# A minibinder for a charged helical face of shikimate kinase

Arginine, lysine and glutamate side chains are flexible and well solvated, so a partner that covers them has to replace the water it displaces. That is the problem at this site on Exiguobacterium shikimate kinase, where charged residues surround a few nonpolar ones. Every structure and binding outcome here is computed rather than measured.

Target sequence: MDKVYLIGFMGTGKTAIGRHLQTRYDVEELDERFVQEYGSITDFFAKYGETGFRDREVELLRNSEAEIVITGGGIIERLENRTLMQESGLIIWIDTPFHLVWNRIRTDPSRPLVKSRMTVEKLFRRRRPVYARLANIRLDGTKTVRELAKEIESILEENV

Starting binder sequence: MKEPDFTAKLVEKKEGDKTYLYLRVYSKDGKLIAELRADKDNPKQSKAFMDQYELMKSMAENPEYTAEDALEVFSSYAKELKKLGMKVKIN

In silico complex, binder last:
Amino acid sequence: MDKVYLIGFMGTGKTAIGRHLQTRYDVEELDERFVQEYGSITDFFAKYGETGFRDREVELLRNSEAEIVITGGGIIERLENRTLMQESGLIIWIDTPFHLVWNRIRTDPSRPLVKSRMTVEKLFRRRRPVYARLANIRLDGTKTVRELAKEIESILEENV
Amino acid sequence: MKEPDFTAKLVEKKEGDKTYLYLRVYSKDGKLIAELRADKDNPKQSKAFMDQYELMKSMAENPEYTAEDALEVFSSYAKELKKLGMKVKIN
């Protein structure tokens, strides 16, 4: 079976979707793998910078052998990652409107509000066209996690 | 009918013994706002160049995106492109 990559901005529910899929598929979430290997992403950024984090992210993506890879929102920032995903698998984009993303981010009790809406929206606008260009399949991120997981399962069954 | 807010053009040019690929991004009034040059015969540069060209072209075809959006996206990759030896200009 070809490898599947799930892409999308933060707050799109990719982690929760991955957890639904884990009951039937070999799923790896790269941010969780990073934390297991290196500890807090925030602390790592502070010590080694974004460049250090992105270098490790490239390695984790390259070395992942899972059937389904759940990627962080910044996976698209390196050409190496975009090229690897395009050449090695099917890219599924969870396309969630900014207003829903923002509401999920700001109401998440585990994520203190460190950045303004304007700052986050600027990053969203910058990244969205890249996800759109990269994706083979766009899914409507306004749907529930359960609905999205079912759609992904259906896509996998049709391509197996 | 709405015109695009910017355009992205691919130009191939021989300059001495080398062949270069140029991605040129123009505002709707024809001003050159960004340019990327790649050595056509360098595989890493050619691949990165085409990635950027297809991205800019895709954005230009969608009326939701402005020239400012294109510059933000183009600029966000400038450091990576320069590390590959490509020439990057933003006006």

The 91-residue binder meets the target with helix 1, helix 2 and the loop between them. Residues belong to the binder unless marked as the target's. Each trial edits the best design so far, and its edits are carried forward only if the variant is predicted to bind better.

## The patch around target Leu79 and Arg82

Trial 1 changes Glu15 to Ile in strand 1 and Tyr77 to Trp in helix 2. Against the starting design, the variant is predicted to bind far more weakly. Tyr77 rests on target Glu77, Arg82 and Val130, and the larger ring adds target Ile76, Arg78 and Leu79, while Asp51 leaves that leucine. Position 15 has no steady target contact either way. The contacts do not explain the loss.

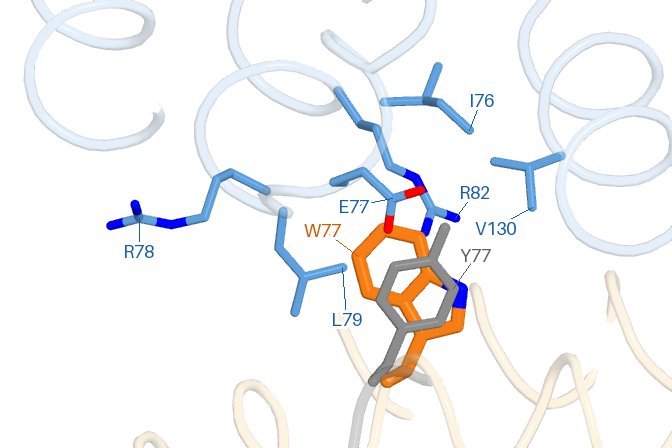
Tyr77 to Trp near target Glu77, Leu79, Arg82 and Val130, with the old side chain gray, the new one orange and target residues blue. These views use one predicted model apiece and draw its polar contacts as dashes; some don't hold up in repeat predictions, and the text doesn't count them.

Trial 2, Asp51 to Gln in helix 1 with Glu80 to Ile in helix 2, is expected to associate much less readily. The variant has no reliable placement on the target. Asp51 normally forms a salt bridge with target Arg82, and Glu80 hydrogen-bonds to the backbone of target Leu79. Gln lacks the charge for the first, and an Ile side chain cannot make the second.

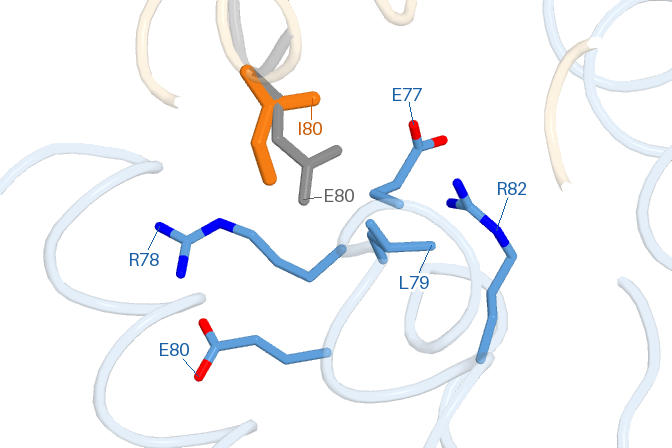
Glu80 to Ile, overlaid on the earlier pose beside target Arg78, Leu79 and Arg82.

Trial 3 takes Asp51 to Tyr and Leu55 to Glu, both in helix 1, and predicted binding drops steeply. Again no dependable pose emerges. Plausibly, the pair removes the counter-charge to target Arg82 while putting a carboxylate where Leu55 covers target Val130 and Arg133.

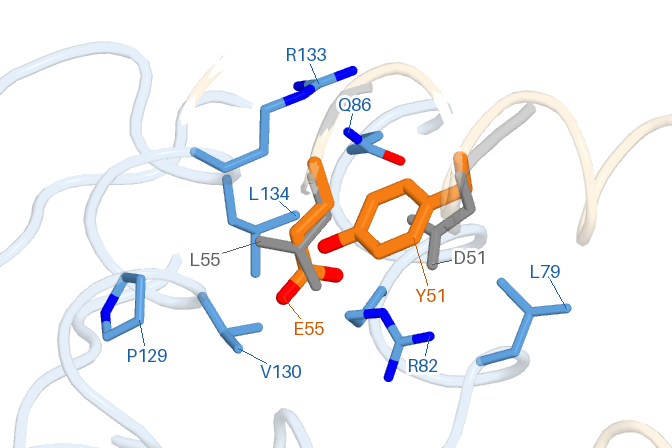
Asp51 to Tyr and Leu55 to Glu, overlaid on the earlier pose near target Arg82, Val130 and Arg133.

## The basic rim

In trial 4, with Glu72 to Lys and Val73 to Thr in helix 2, the modelled binding is far worse. The binder takes a different pose. The salt bridge from position 72 to target Lys122 disappears, as expected from charge reversal, and Thr73 only grazes target Glu121 and Arg125, whereas Val73 lies against target Arg126.

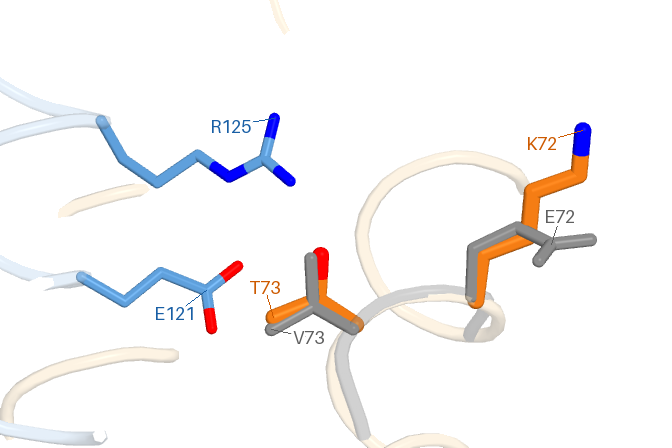
Glu72 to Lys and Val73 to Thr near target Glu121 and Arg125, with the old binder overlaid on the new pose.

Trial 5 changes Leu55 to Asp and Glu72 to Tyr. The predicted outcome is a decline. Asp55 pairs with target Arg133, and Tyr72 hydrogen-bonds to target Glu77 and leans on target Arg126. However, the pose shifts and the salt bridges to target Arg82, Glu87 and Lys122 break, which the new polar contacts apparently cannot repay.

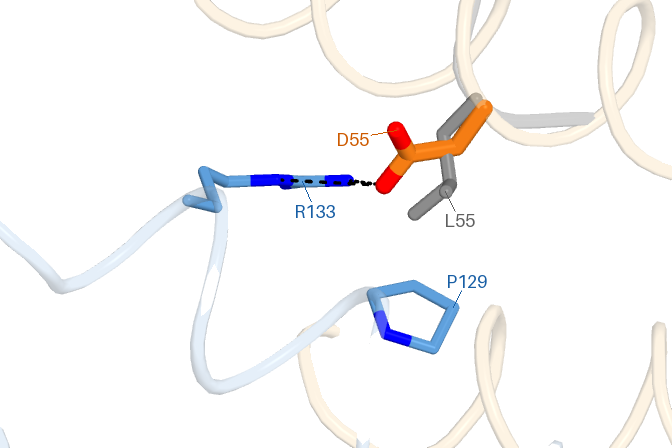
Leu55 to Asp near target Pro129 and Arg133, with the old binder overlaid on the new pose.

Trial 6, Asp51 to Lys with Glu80 to Asp, is predicted to bind more weakly than the best design so far. Asp80 keeps the backbone hydrogen bond to target Leu79. Lys51 trades the bridge to target Arg82 for a hydrogen bond to target Gln86, probably a poor exchange, and Ser76 loses its hydrogen bond to target Arg126.

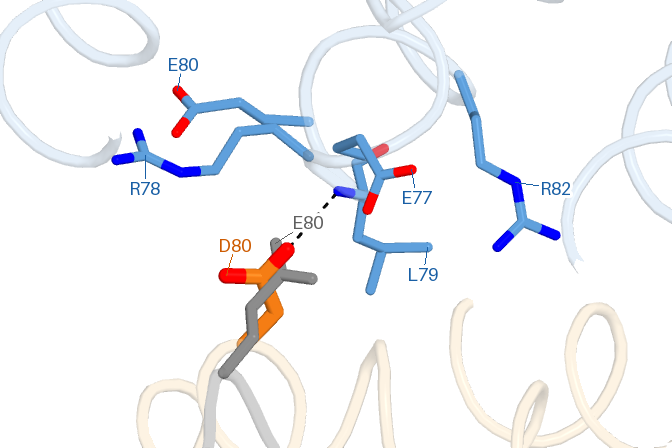
Glu80 to Asp beside target Arg78, Leu79 and Arg82.

Trial 7 combines Glu64 to Tyr in the loop with Asp69 to Ala in helix 2, and the variant is expected to associate far less readily. Its pose is unresolved. Glu64 normally bridges to target Arg128 and Asp69 brushes target Arg125, so the edits strip two acids from a positive edge.

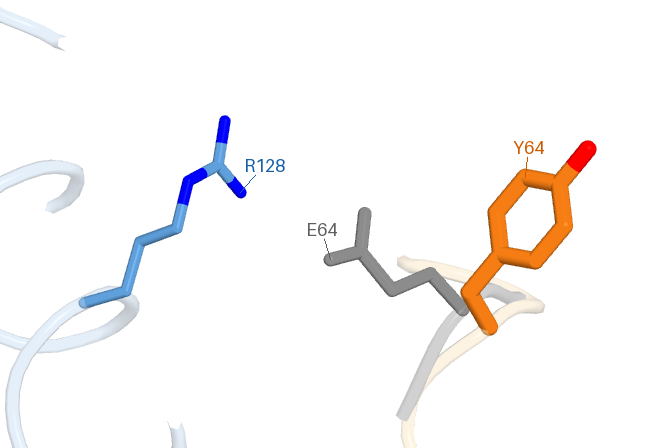
Glu64 to Tyr, overlaid on the earlier pose beside target Arg128.

## Around target Arg133, and the outlying positions

Given Ser58 to Phe in helix 1 and Tyr77 to Trp, predicted binding rises in trial 8. Ser58 scarcely reaches target Arg133, while Phe58 lies against both it and target Ala132. Trp77 stays on target Arg82 and Val130 and hydrogen-bonds to the backbone of target Glu77, though Glu80 loses its backbone bond to target Leu79. Broad rings may suit the nonpolar stems of these arginines. Trp77 also appears in trial 1, so its value may depend on its partner edit. Both edits are carried forward.

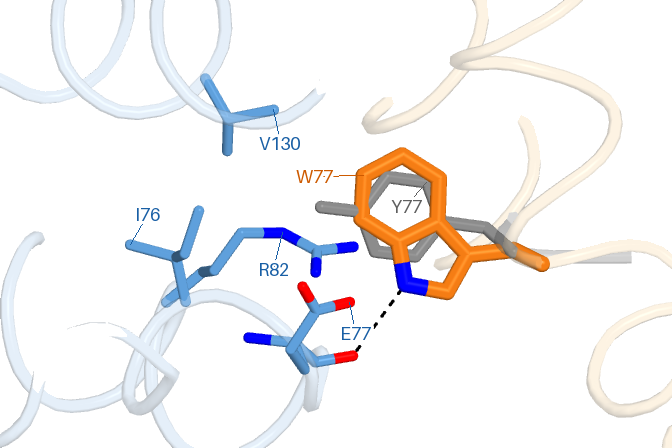
Tyr77 to Trp among target Ile76, Glu77, Arg82 and Val130.

With Thr7 to Ser in strand 1 and Asn42 to Lys in a loop, trial 9 binds worse in the model. Neither position holds a steady target contact before or after, and the interface offers no explanation.

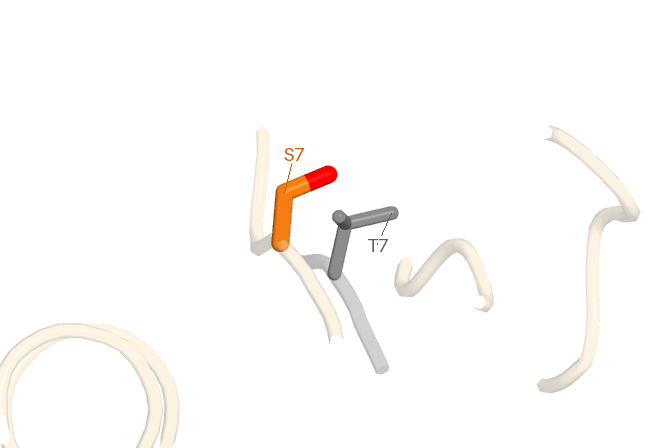
Thr7 to Ser, with no target residue close enough to draw.

Trial 10 shortens Leu55 to Ala and Glu72 to Asp, for a large predicted decline. Ala55 gives up target Val130 and Arg133, and Phe58 also leaves that arginine. Asp72 keeps its charge but hardly reaches target Lys122, suggesting that length matters too.

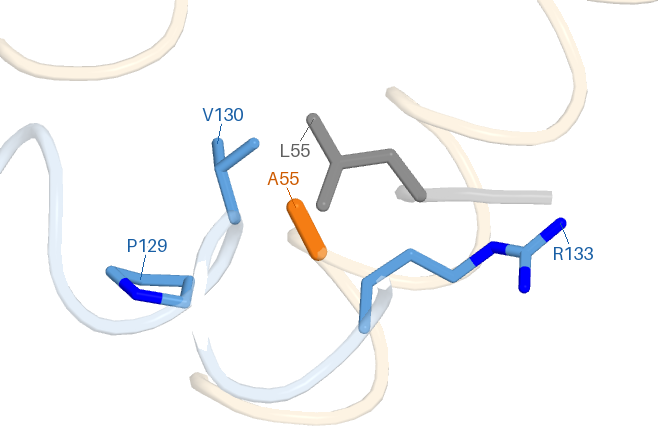
Leu55 to Ala near target Pro129, Val130 and Arg133.

Trial 11, Glu54 to Lys in helix 1 with Glu64 to Lys, is predicted to bind much more weakly than the best design so far. Position 54 still rests on target Arg133, but Lys64 puts a positive charge beside target Arg128 in place of a salt bridge. Repulsion is a likely cause.

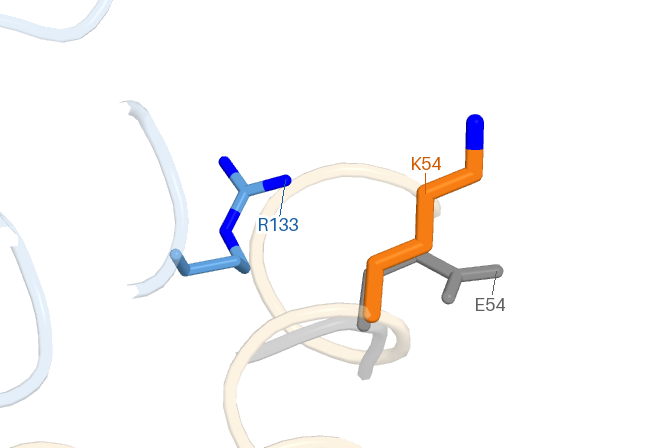
Glu54 to Lys beside target Arg133.

Trial 12 returns Phe58 to Ser and changes Asp69 to Glu. The variant is expected to associate far less readily. Either acid at 69 bridges to target Arg125, whereas Ser58 abandons target Ala132 and Arg133, and Asp51 loses target Leu79 and Arg82. The missing ring is the likelier cause, although it is not tested alone.

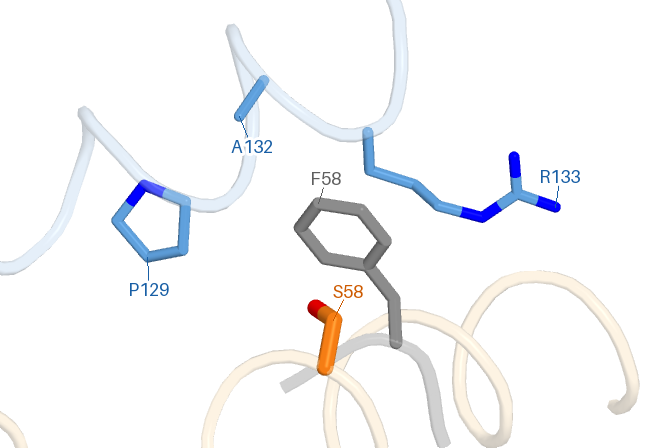
Phe58 to Ser near target Pro129, Ala132 and Arg133.

In trial 13, Leu55 to Met and Ser76 to Ala in helix 2, computed binding falls sharply. Met55 keeps the leucine's contacts and adds target Pro129, but Asp51 loses its bridge to target Arg82 and Phe58 slips off target Arg133. Ala76 lacks the hydroxyl that bonds to target Arg126. Either disturbance could be responsible.

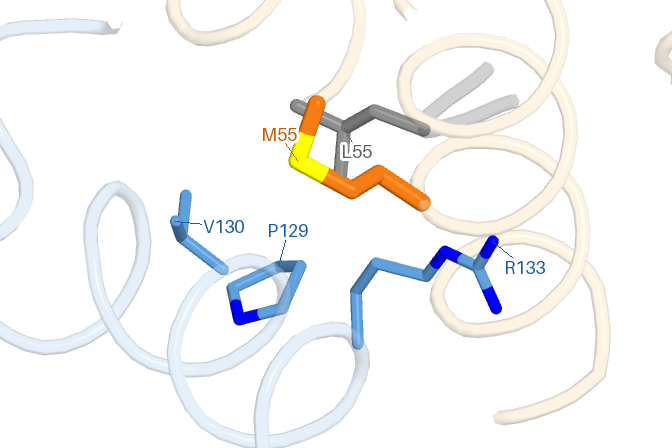
Leu55 to Met against target Pro129, Val130 and Arg133.

With Glu54 to Ile and Phe58 to Met, trial 14 is modelled to bind far worse. Both new side chains keep the old contacts, and Met58 adds target Pro129. Still, an acid and a rigid ring are gone from beside target Arg133, which may matter, and Trp77 loses its backbone bond to target Glu77.

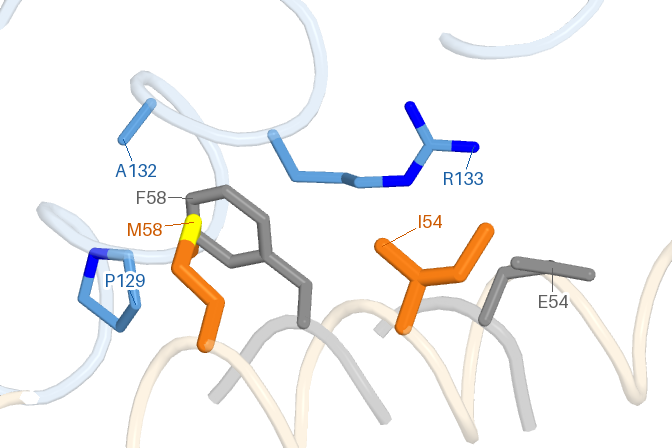
Glu54 to Ile and Phe58 to Met near target Pro129, Ala132 and Arg133.

## Along helix 2 and the facing side of helix 1

Trial 15 changes Asp69 to Ser and Val73 to Thr, and the predicted result is a decline. The bridge to target Arg125 goes, and Thr73 only skims target Arg126. Threonine matches valine in shape, but its hydroxyl may fit the arginine's stem poorly.

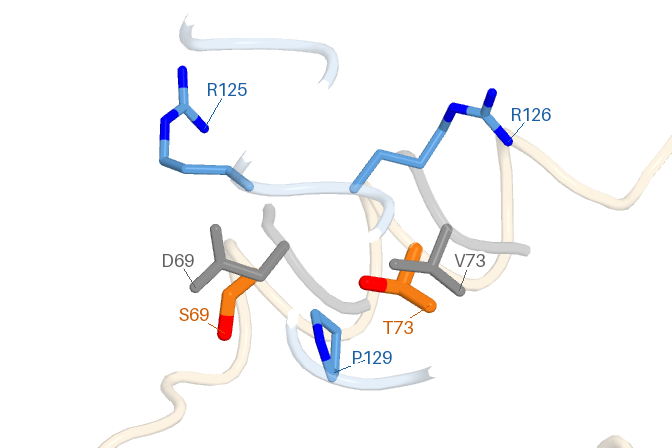
Asp69 to Ser and Val73 to Thr near target Arg125, Arg126 and Pro129.

Trial 16, Ala48 to Phe in helix 1 with Glu72 to His, is predicted to bind far more weakly than the best design so far. Phe48 settles on target Leu79, which alanine only brushes. His72 stays on target Arg126 but forfeits the bridge to target Lys122, a loss shared by every replacement tried there.

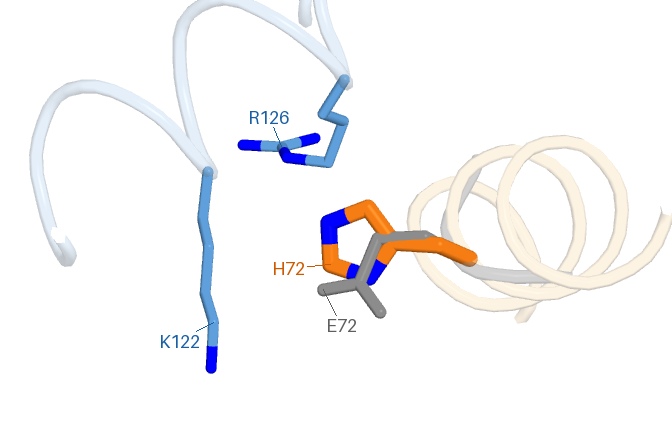
Glu72 to His beside target Lys122 and Arg126.

Trial 17 makes Lys79 to Glu and Leu81 to Tyr in helix 2, and the variant is expected to associate more readily. Neither position steadily touches the target, but nearby Trp77 gains a further hydrogen bond to target Glu77. The effect may be indirect, through helix packing or a more negative binder facing a basic site. Both edits are carried forward.

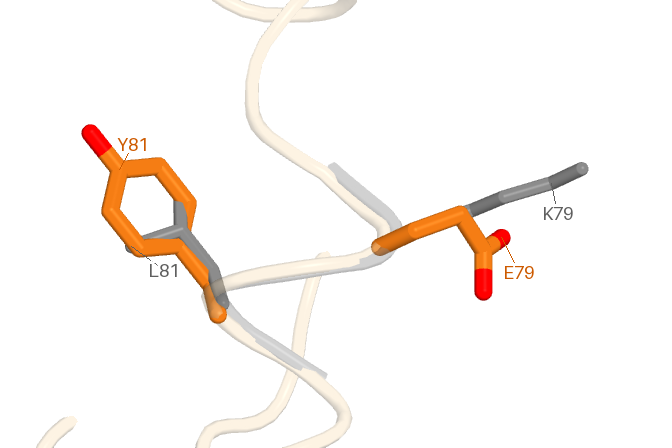
Lys79 to Glu and Leu81 to Tyr, with no target residue close enough to draw.

Given Asp51 to Ile and Trp77 to Tyr, predicted binding drops in trial 18. Ile51 keeps target Leu79 but loses the aspartate's bridges to target Arg82 and Arg133. Tyr77 bonds to the backbone of target Ile76, yet gives up target Val130 and both hydrogen bonds to target Glu77. Either loss could contribute.

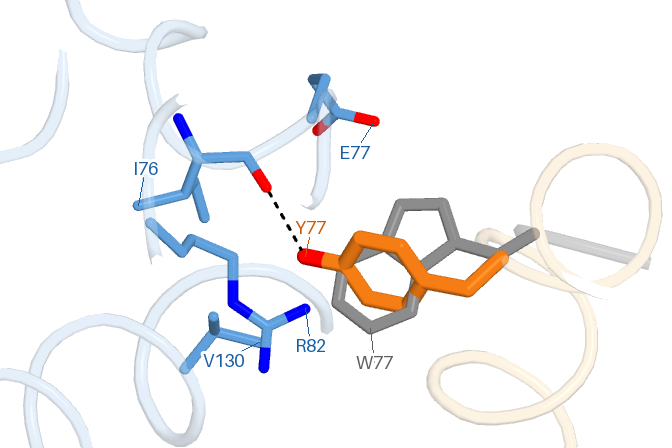
Trp77 to Tyr among target Ile76, Glu77, Arg82 and Val130.

## What the target wants

The best design overall comes from trial 17 and carries Ser58 to Phe, Tyr77 to Trp, Lys79 to Glu and Leu81 to Tyr. Its interface is modelled with confidence, and it is predicted to bind far better than the start.

Final binder sequence: MKEPDFTAKLVEKKEGDKTYLYLRVYSKDGKLIAELRADKDNPKQSKAFMDQYELMKFMAENPEYTAEDALEVFSSWAEEYKKLGMKVKIN

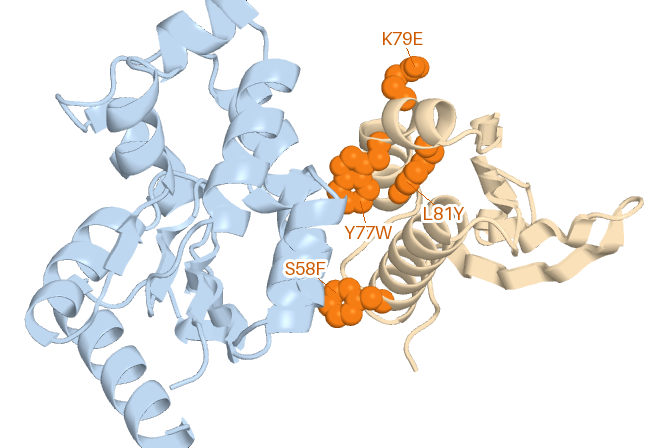
The final complex, with the target pale blue, the binder pale orange and side chains that differ from the start as orange spheres.

Because the edits come in pairs, these preferences are inferences. The predictions favor a nonpolar center: Leu55 on target Val130 and Arg133, Phe58 on target Ala132 and Arg133, Val73 on target Arg126, and, alongside Phe58, Trp77 on target Glu77, Arg82 and Val130. Met59 and Tyr65 cover target Pro129 but are untested.

Around that center, they favor acids of matching reach: Asp51 for target Arg82 and Arg133, Glu54 for target Arg133, Glu64 for target Arg128, Asp69 for target Arg125 and Glu72 for target Lys122. Ser76 supplies a hydroxyl for target Arg126. They disfavor neutralizing or reversing these acids, shrinking or charging Leu55, and trading an established salt bridge for extra packing.